A paired antibody Fv designed against the mitosis protein Dim1

The target was the mitosis protein Dim1 from Hamiltosporidium, or possibly one domain of it.

Target sequence: MENSILELKNSSEINQKIKNENKKLVVINFGHTDTFLYQHYNEIFKDLKFKLSLFIDFYNCQIPNVRELIQNLDLYDDVNIMCFYRQKHIKIDFSTGNNTKINFYIKSKEELIDIFTLMFKEAVKGKNIVLIPTDHTYNKFSEIN

Starting design, with each chain numbered sequentially: VH: QVQLQESGPGLVAPSQSLSITCTVSGFSLTNYDVNWVRQPPGKGLEWLGMIDEDGSTGYNSALKSRLSISKDNSKSQVFLKMNSLHTDDTARYYCAREDSNSFDYWGQGTTLTVSS VL: DIVLTQSPASLSASVGETVTITCRASGNIGLRVAWYQQKQGKSPQLLVYYMDILADGVPSRFSGSGSGTQYSLKINSLQPEDFGSYYCQHLSDYSSTFGGGTKLEIK

The two are predicted to dock like this:
């Protein structure tokens, strides 16, 4: 039995998944295998991929395998969770100045479910930037773990 | 193909116990929650309980004292047990897979008649 | 526990009409509402989940809406194959409840 998140190994595979998916939100965890945050989101995605499979697909991607994408996707953080819908990058606005990705620690699986559900619903309406309500807050300086 | 199939005794006397088996295929019980629902003849749907991927359970509060749900992941089977049967427990019993806060696949159901 | 009150209990309408079925929750249930269609002698089938997302293969004449405690399923341009019973549902982590159902009859 395999409960694993499919790893996209190059930019061609990423483009194929984004291009060929017309109904679901595509969520990609860009990072490095040995980092805490990458593995944290990988474990959450393993749980969520069966709970949200009607409208979301989850993937992993090792940044060393897609060095040509680093500048264009701003892949300079320890974790870079990015959402795509119908070939468009759907930006995530946490009211912190970063509106392209999740690049910080979110502990709550339930909060992530709410975030991704909102991302999907707004993307279906044609939004390219989704404002996350203030009760979903992150402050990098407040997280010790 | 995702499938769920219920099997049970059909006819049971009052005060005895019911055991119904839901056999699943096309998905793993370690990945999906399974729920039980019944429908008395001519009436609506009534949720009975569920078992999650880790084996944790939840039950309809009105029936909780009589219900037990368990599973065997290796056999792809979920079990519903109900004690102290009444004629009011006569219904069609369904199992259903949970995905995205909804039940996306249902079995065909199996009919239980409780009659003396 | 959350109670779902569904109305009307039954309804007759002609082909081509628009109908609305409502579901009232005893407390705020947010987006965690689903709708099912059950044709006579068959298992329920998912129509709508997360309040307003159509399940795959469901015709666009179906739509869900609502917020807080008031939810609706709307069927535009009613077709003969739409007759049957309809149920709303709320699902939380370890609990669920169904509305009482609405029987839709086509003239």
């Amino acid at each position: 039995m395999e409960n694993s998140i499919l790893e996209l190994k190059n930019s061609s595979e990423i483009n194929q998944k984004i291009k060929n998916e017309n109904k679901k939100l595509v969520v990609i965890n860009f990072g490095h295998t040995d980092t805490f945050l990458y593995q944290h989101y990988n474990e959450i995605f393993k749980d969520l991929k069966f709970k949200l499979s009607l409208f979301i697909d989850f993937y992993n991607c090792q940044i060393p395998n897609v060095r040509e994408l680093i500048q264009n996707l701003d892949l300079y953080d320890d974790v870079n969770i990015m959402c795509f819908y119908r070939q468009k990058h759907i930006k995530i606005d946490f009211s912190t100045g970063n509106n392209t990705k999740i690049n910080f620690y979110i502990k709550s699986k339930e909060e992530l479910i709410d975030i991704f559900t909102l991302m999907f619903k707004e993307a279906v309406k044609g939004k390219n930037i989704v404002l996350i309500p203030t009760d979903h807050t992150y402050n990098k300086f407040s997280e010790i773990n | 193909q995702v499938q769920l199939q219920e099997s049970g005794p059909g006819l049971v006397a009052p005060s005895q116990s019911l055991s119904i088996t839901c056999t699943v295929s096309g998905f793993s019980l370690t990945n999906y929650d399974v729920n039980w629902v019944r429908q008395p003849p001519g009436k609506g749907l009534e949720w009975l309980g569920m078992i999650d991927e880790d084996g944790s359970t939840g039950y309809n509060s009105a029936l909780k004292s009589r219900l037990s749900i368990s599973k065997d992941n290796s056999k792809s089977q979920v079990f519903l047990k109900m004690n102290s049967l009444h004629t009011d427990d006569t219904a069609r019993y369904y199992c259903a897979r949970e995905d995205s806060n909804s039940f996306d696949y249902w079995g065909q159901g199996t009919t239980l008649t409780v009659s003396s | 526990d959350i109670v779902l009150t569904q109305s009307p209990a039954s309804l007759s309408a002609s082909v081509g009409e628009t109908v609305t079925i409502t579901c009232r929750a005893s407390g705020n249930i947010g987006l965690r509402v689903a709708w099912y269609q059950q044709k006579q002698g068959k298992s329920p089938q998912l129509l709508v989940y997360y309040m307003d997302i159509l399940a795959d293969g469901v015709p666009s004449r179906f739509s869900g809406s609502g917020s807080g405690t008031q939810y609706s399923l709307k069927i535009n341009s009613l077709q003969p194959e739409d007759f049957g019973s309809y149920y709303c549902q709320h699902l939380s982590d370890y609990s669920s409840t169904f509305g009482g159902g609405t029987k839709l009859e086509i003239k």

All structures and effects described here came from computational prediction, and none was confirmed by experiment.

The first mutant combined heavy S to F at position 100 with light D to Q at position 52, and predicted affinity fell sharply. Heavy S100 had hydrogen-bonded to the target's K51 backbone and nestled against L54 and F55, while light D52 had formed a salt bridge with K121. The mutant could not be placed reliably. Crowding by the ring or loss of the charge could have been responsible.

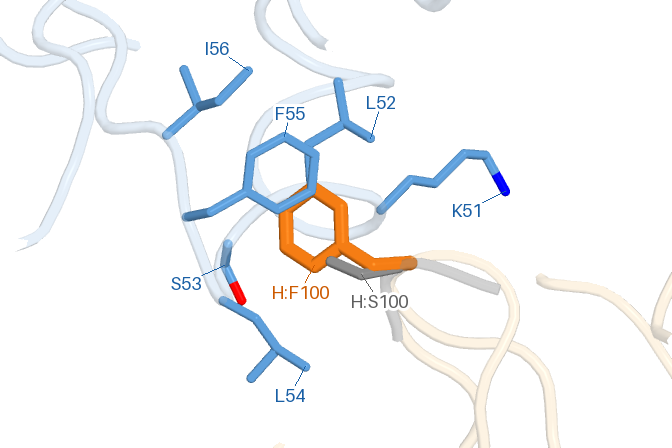
Heavy S to F at position 100, overlaid on the earlier pose near target K51, L54 and F55, with the old side chain gray, the new one orange and target residues blue. Each close-up shows one of several predicted models, with close polar atoms joined by dashes; the text counts only contacts that most of the models share.

Three heavy replacements came next: S to W at position 28, Y to I at position 32 and S to I at position 100. Together they were predicted to be very harmful. S28 had made no lasting contact, but Y32 had rested on the target's F50. No dependable pose emerged. A larger residue at position 100 was again a suspect, though only one of three.

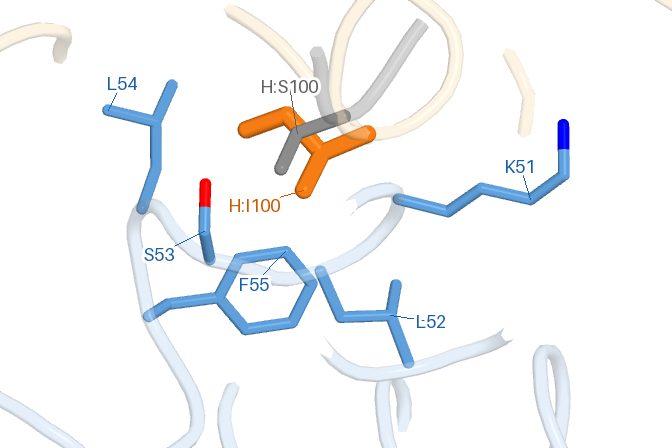
Heavy S to I at position 100, beside target K51, S53, L54 and F55.

With heavy D to P at position 99, the Fv was expected to be a much weaker binder. D99, in CDR-H3, had hydrogen-bonded to both the side chain and backbone of the target's S53. Proline has no polar side chain and restricts a loop's shape, and either could explain why the pose became uncertain.

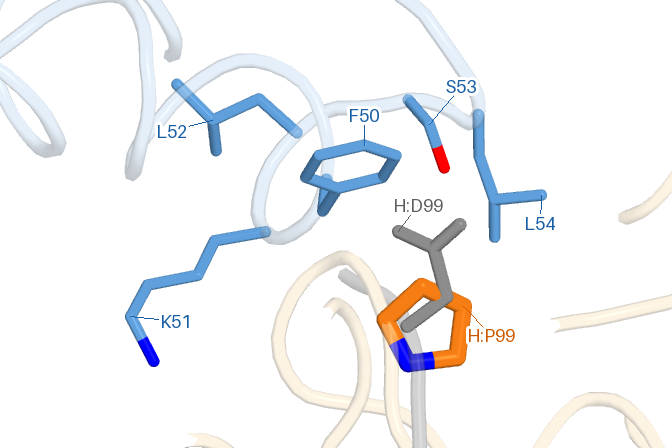
Heavy D to P at position 99, beside target S53 and L54.

Light Y to E at position 49 lowered predicted affinity steeply. This framework tyrosine had covered the target's L54 and F55 and hydrogen-bonded to the L54 backbone. The mutant had no well-defined pose, probably because a carboxylate is a poor partner for two hydrophobic side chains.

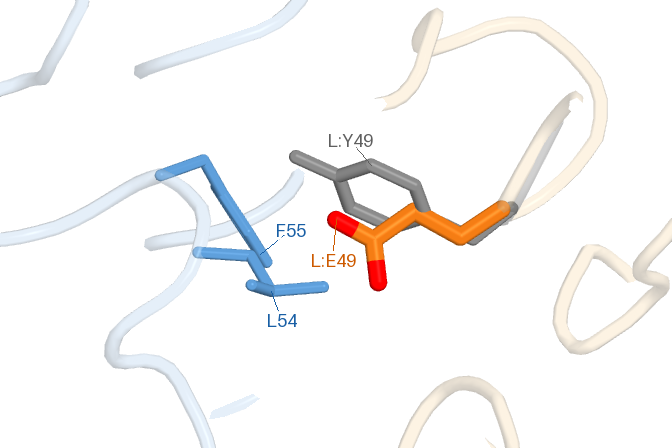
Light Y to E at position 49, overlaid on the earlier pose near target L54 and F55.

Pairing light Y to E at position 49 with light Y to H at position 50 was also predicted to be very harmful. Y50, in CDR-L2, had lain against the target's F55 and T117, with a backbone hydrogen bond to K121. The pose was again unreliable, but the glutamate alone had done as much, so little could be learned about histidine.

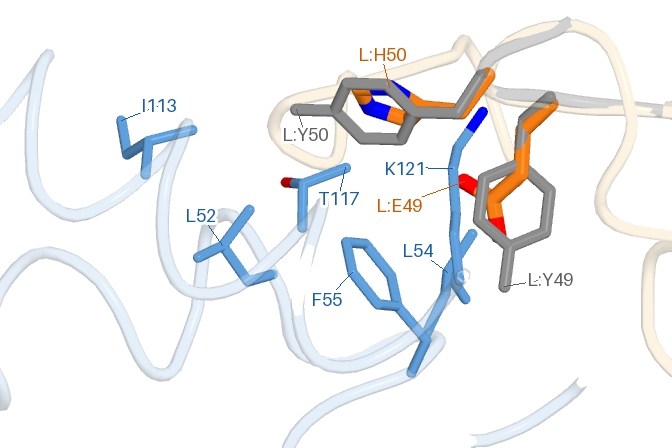
Light Y to E at position 49 and Y to H at position 50, overlaid on the earlier pose near target L54, F55, T117 and K121.

Heavy N to D at position 31 gave a mutant expected to be a weaker binder, with no trustworthy pose. N31, in CDR-H1, had leaned on the target's F50. Since the two side chains are nearly the same shape, the likely problem was negative charge beside that ring.

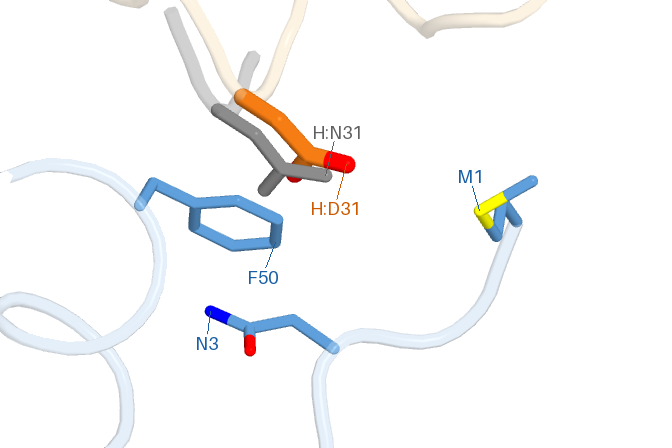
Heavy N to D at position 31, beside target M1, N3 and F50.

When heavy D to N at position 99 was combined with light G to K at position 30, predicted affinity rose greatly. N99 kept the hydrogen bonds to the target's S53 and the contact with L54, suggesting that no charge was needed there. Light K30 only grazed S142, where glycine had made no steady contact. Elsewhere, heavy S100 gained a hydrogen bond to the L54 backbone, light R32 paired with E110 and light I53 reached F55, while light L31 left K121. Neither replacement could be credited alone, and both were carried forward in the best design so far.

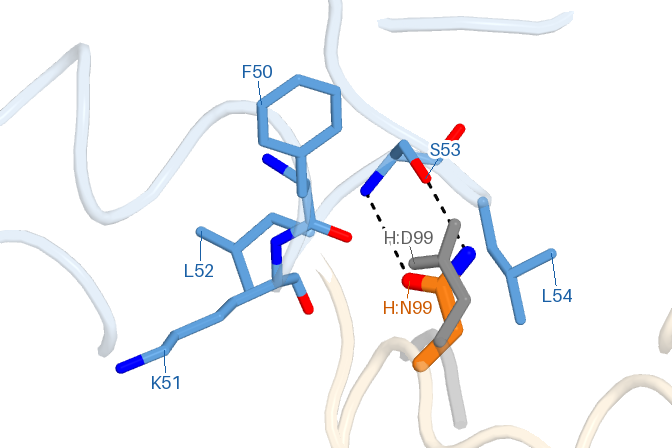
Heavy D to N at position 99, beside target S53 and L54.

On this new background, light Y to E at position 49 was once more predicted to be very harmful. The tyrosine had no longer been hydrogen-bonded to the target, yet replacing it still left the pose unresolved. Its packing on L54 and F55 therefore seemed to be what mattered.

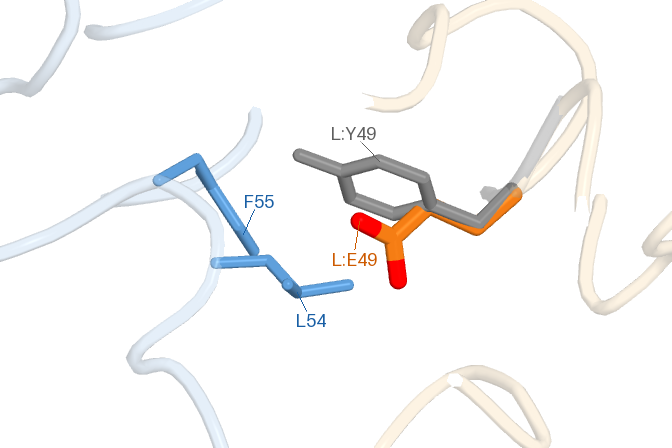
Light Y to E at position 49, overlaid on the earlier pose near target L54 and F55.

Heavy S to K at position 102, together with light K to R at position 30, was expected to make a far weaker binder. The original residues had only brushed the target's L54 and S142, respectively, so lost contacts hardly explained the uncertain pose. A long, charged lysine may have fitted badly near L54.

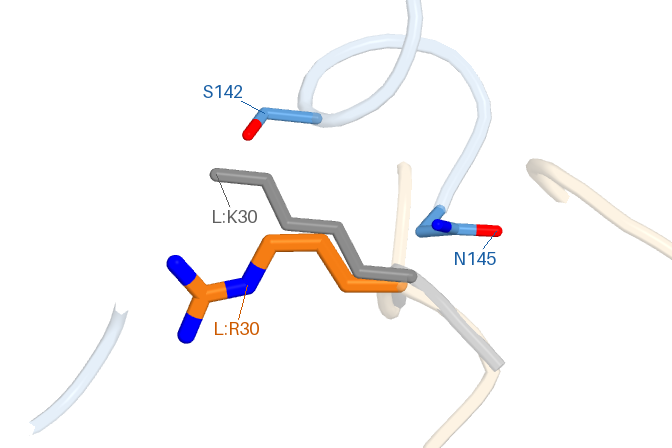
Light K to R at position 30, overlaid on the earlier pose near target S142 and N145.

Predicted affinity dropped heavily for a mutant with heavy S to T at position 28, heavy S to N at position 100 and light L to I at position 31. Heavy S28 had been free of steady contacts, light L31 had lain on the target's N145, and heavy S100 had bonded to the K51 and L54 backbones. No convincing complex was found. Even a polar residue may have been too large at position 100, although that replacement was not isolated.

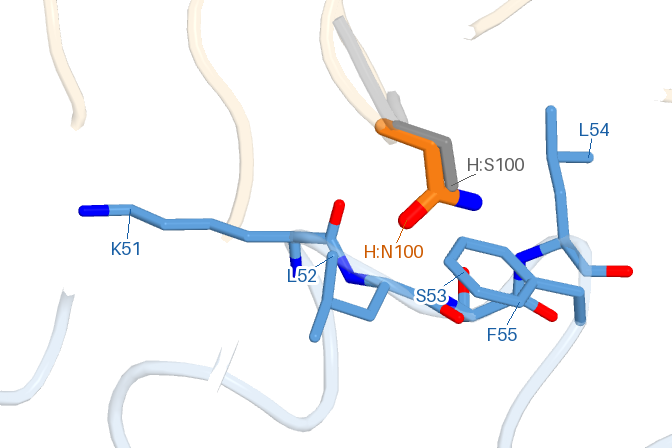
Heavy S to N at position 100, overlaid on the earlier pose near target K51, L54 and F55.

Light Y to W at position 49 was predicted to be strongly harmful. Tryptophan still packed on the target's L54 and F55, but light Y50 and I53 lost F55, and heavy D104 lost L54. New contacts from heavy Y32 to S53 and light Y50 to K121 did not compensate. The larger ring apparently displaced its neighbors.

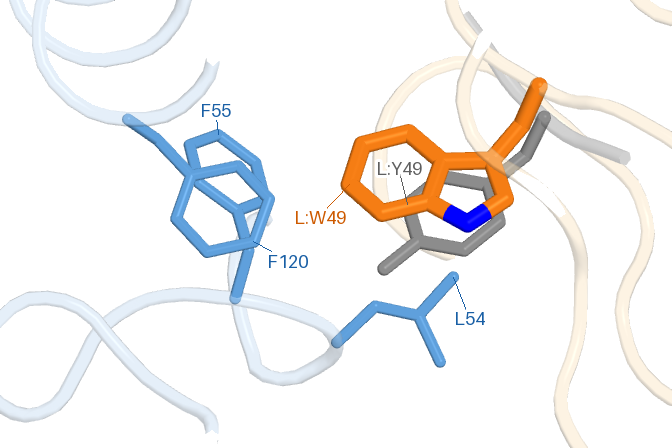
Light Y to W at position 49, beside target L54, F55 and F120.

Heavy Y to M at position 32 with light N to G at position 28 was predicted to be harmless, though no improvement, and was not retained. Methionine lay on the target's F50 as tyrosine had, suggesting that a ring was not essential. Glycine gave up only a marginal contact with E143.

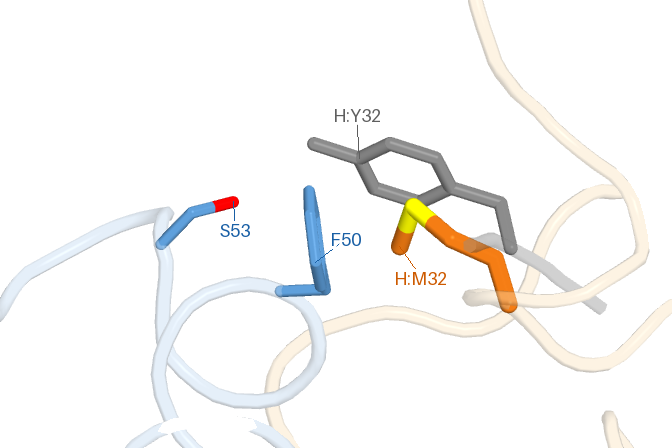
Heavy Y to M at position 32, beside target F50 and S53.

A mutant with heavy N to L at position 31, heavy N to S at position 99 and light D to W at position 52 was expected to be a much weaker binder. It altered the residues that had met the target's F50, S53 and K121, and its placement was doubtful. Serine may have been too short to reach S53, and tryptophan could not form the K121 salt bridge, but the causes could not be separated.

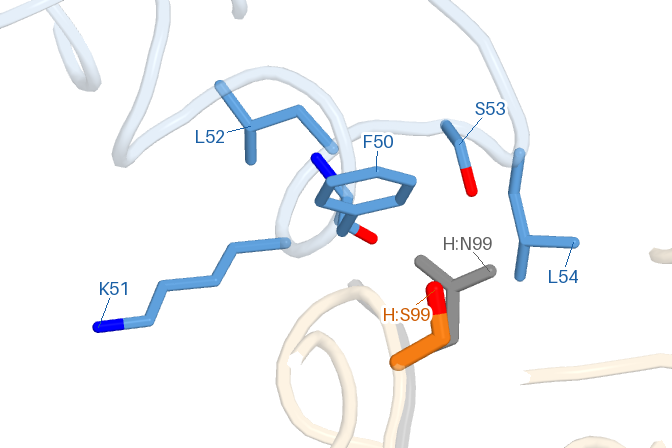
Heavy N to S at position 99, overlaid on the earlier pose near target S53 and L54.

Light M to E at position 51 raised predicted affinity. Methionine had scarcely reached the target's K121, whereas glutamate formed a salt bridge with it, alongside that of light D52. A second acid evidently suited this lysine, and the mutant became the best design so far.

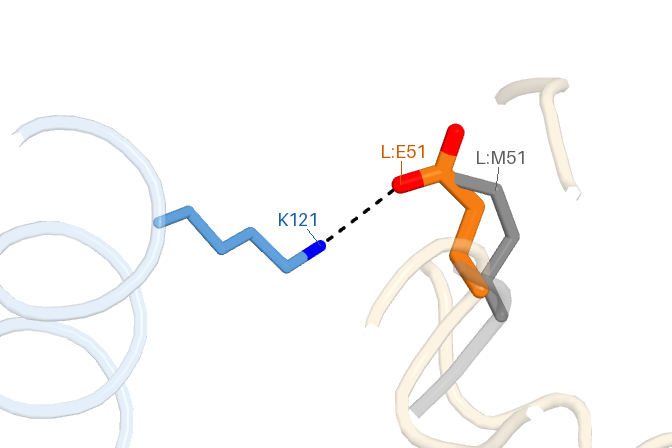
Light M to E at position 51, beside target K121.

Three light replacements, L to G at position 31, Y to F at position 49 and D to E at position 93, were jointly predicted to be helpful. F49 preserved the packing on the target's L54 and F55 without a hydroxyl. G31 gave up a faint contact with K121, position 93 made no steady contact before or after, and light D56 stopped packing on K23. These contacts did not explain the gain, but all three replacements were carried forward.

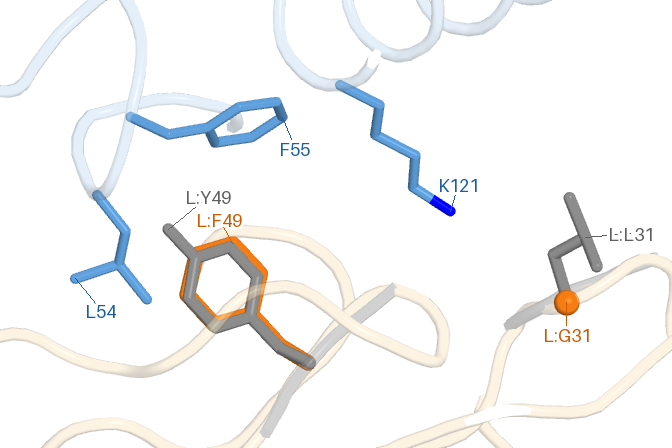
Light Y to F at position 49 and L to G at position 31, beside target L54, F55 and K121.

Heavy S to T at position 28, heavy N to F at position 31 and light F to V at position 49 together brought a large fall in predicted affinity. Heavy T28 now skimmed the target's M1, and heavy F31 added M1 and N3 to the F50 contact. However, light V49 hardly reached L54 and missed F55, and heavy S100 lost its bond to the L54 backbone. Gains at the edge probably could not offset losses at the center.

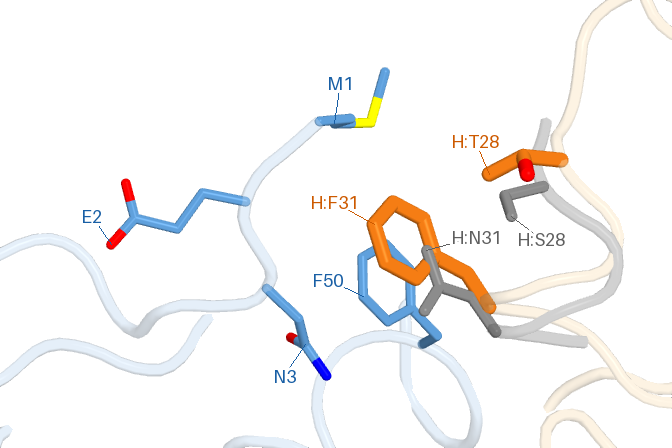
Heavy N to F at position 31 and S to T at position 28, beside target M1, N3 and F50.

With heavy N to G at position 31 and heavy D to W at position 104, the Fv was expected to be a far weaker binder. G31 kept little contact with the target's F50. W104 packed on L54 as aspartate had, but the pose shifted. Heavy N99 lost its bond to the S53 backbone, and heavy S100 lost bonds to the K51 and L54 backbones. New heavy contacts, from Y32 to S53, D33 to K51 and N99 to F50, did not make up for this. The bulky tryptophan may have pushed CDR-H3 out of register.

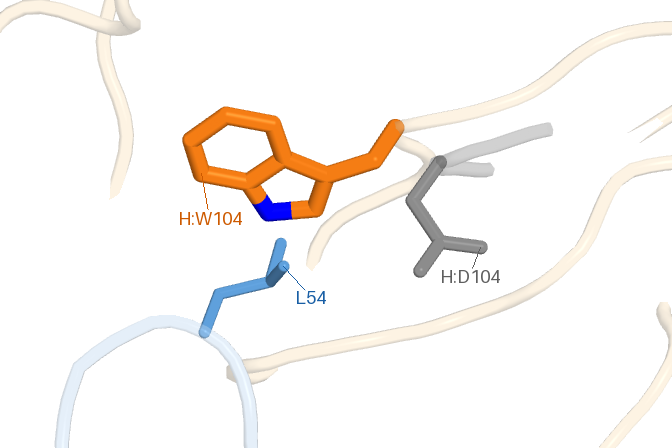
Heavy D to W at position 104, beside target L54.

The best design overall carried heavy N99 and light K30, G31, F49, E51 and E93. It had a confidently modelled interface and was expected to be a much stronger binder than the starting design.

Final design: VH: QVQLQESGPGLVAPSQSLSITCTVSGFSLTNYDVNWVRQPPGKGLEWLGMIDEDGSTGYNSALKSRLSISKDNSKSQVFLKMNSLHTDDTARYYCARENSNSFDYWGQGTTLTVSS VL: DIVLTQSPASLSASVGETVTITCRASGNIKGRVAWYQQKQGKSPQLLVFYEDILADGVPSRFSGSGSGTQYSLKINSLQPEDFGSYYCQHLSEYSSTFGGGTKLEIK

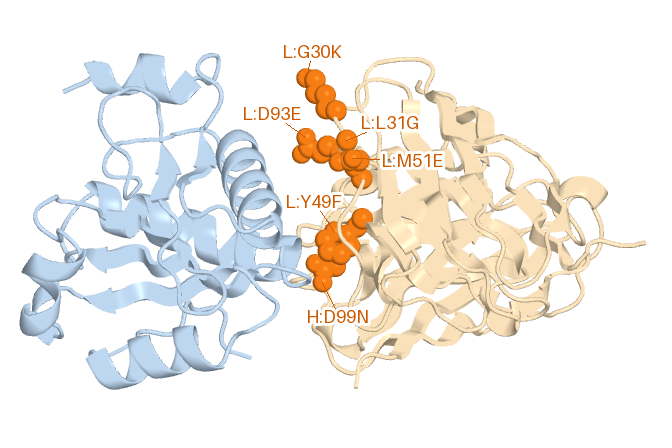
The final complex, with the target pale blue, the binder pale orange and side chains that differ from the start shown as orange spheres.

The predictions favored a close fit around the target's F50 to F55 stretch. Heavy N99 and the small S100 supplied hydrogen bonds to S53 and the nearby backbone. L54 and F55 were best covered by a single aromatic ring at light position 49, supported by light Y50 and I53. F50 was met by neutral side chains at heavy positions 31 and 32. Around this center, the favored design matched charges: light E51 and D52 with K121, light D56 with K23, heavy E53 with K51, and light R32 with E110 and D114.

The predictions disfavored glutamate or tryptophan at light position 49, aspartate at heavy position 31 and proline at heavy position 99. Less certainly, since these were tried only in combination, they also argued against shrinking light position 49, removing the acid at light position 52, or enlarging heavy positions 100, 102 and 104.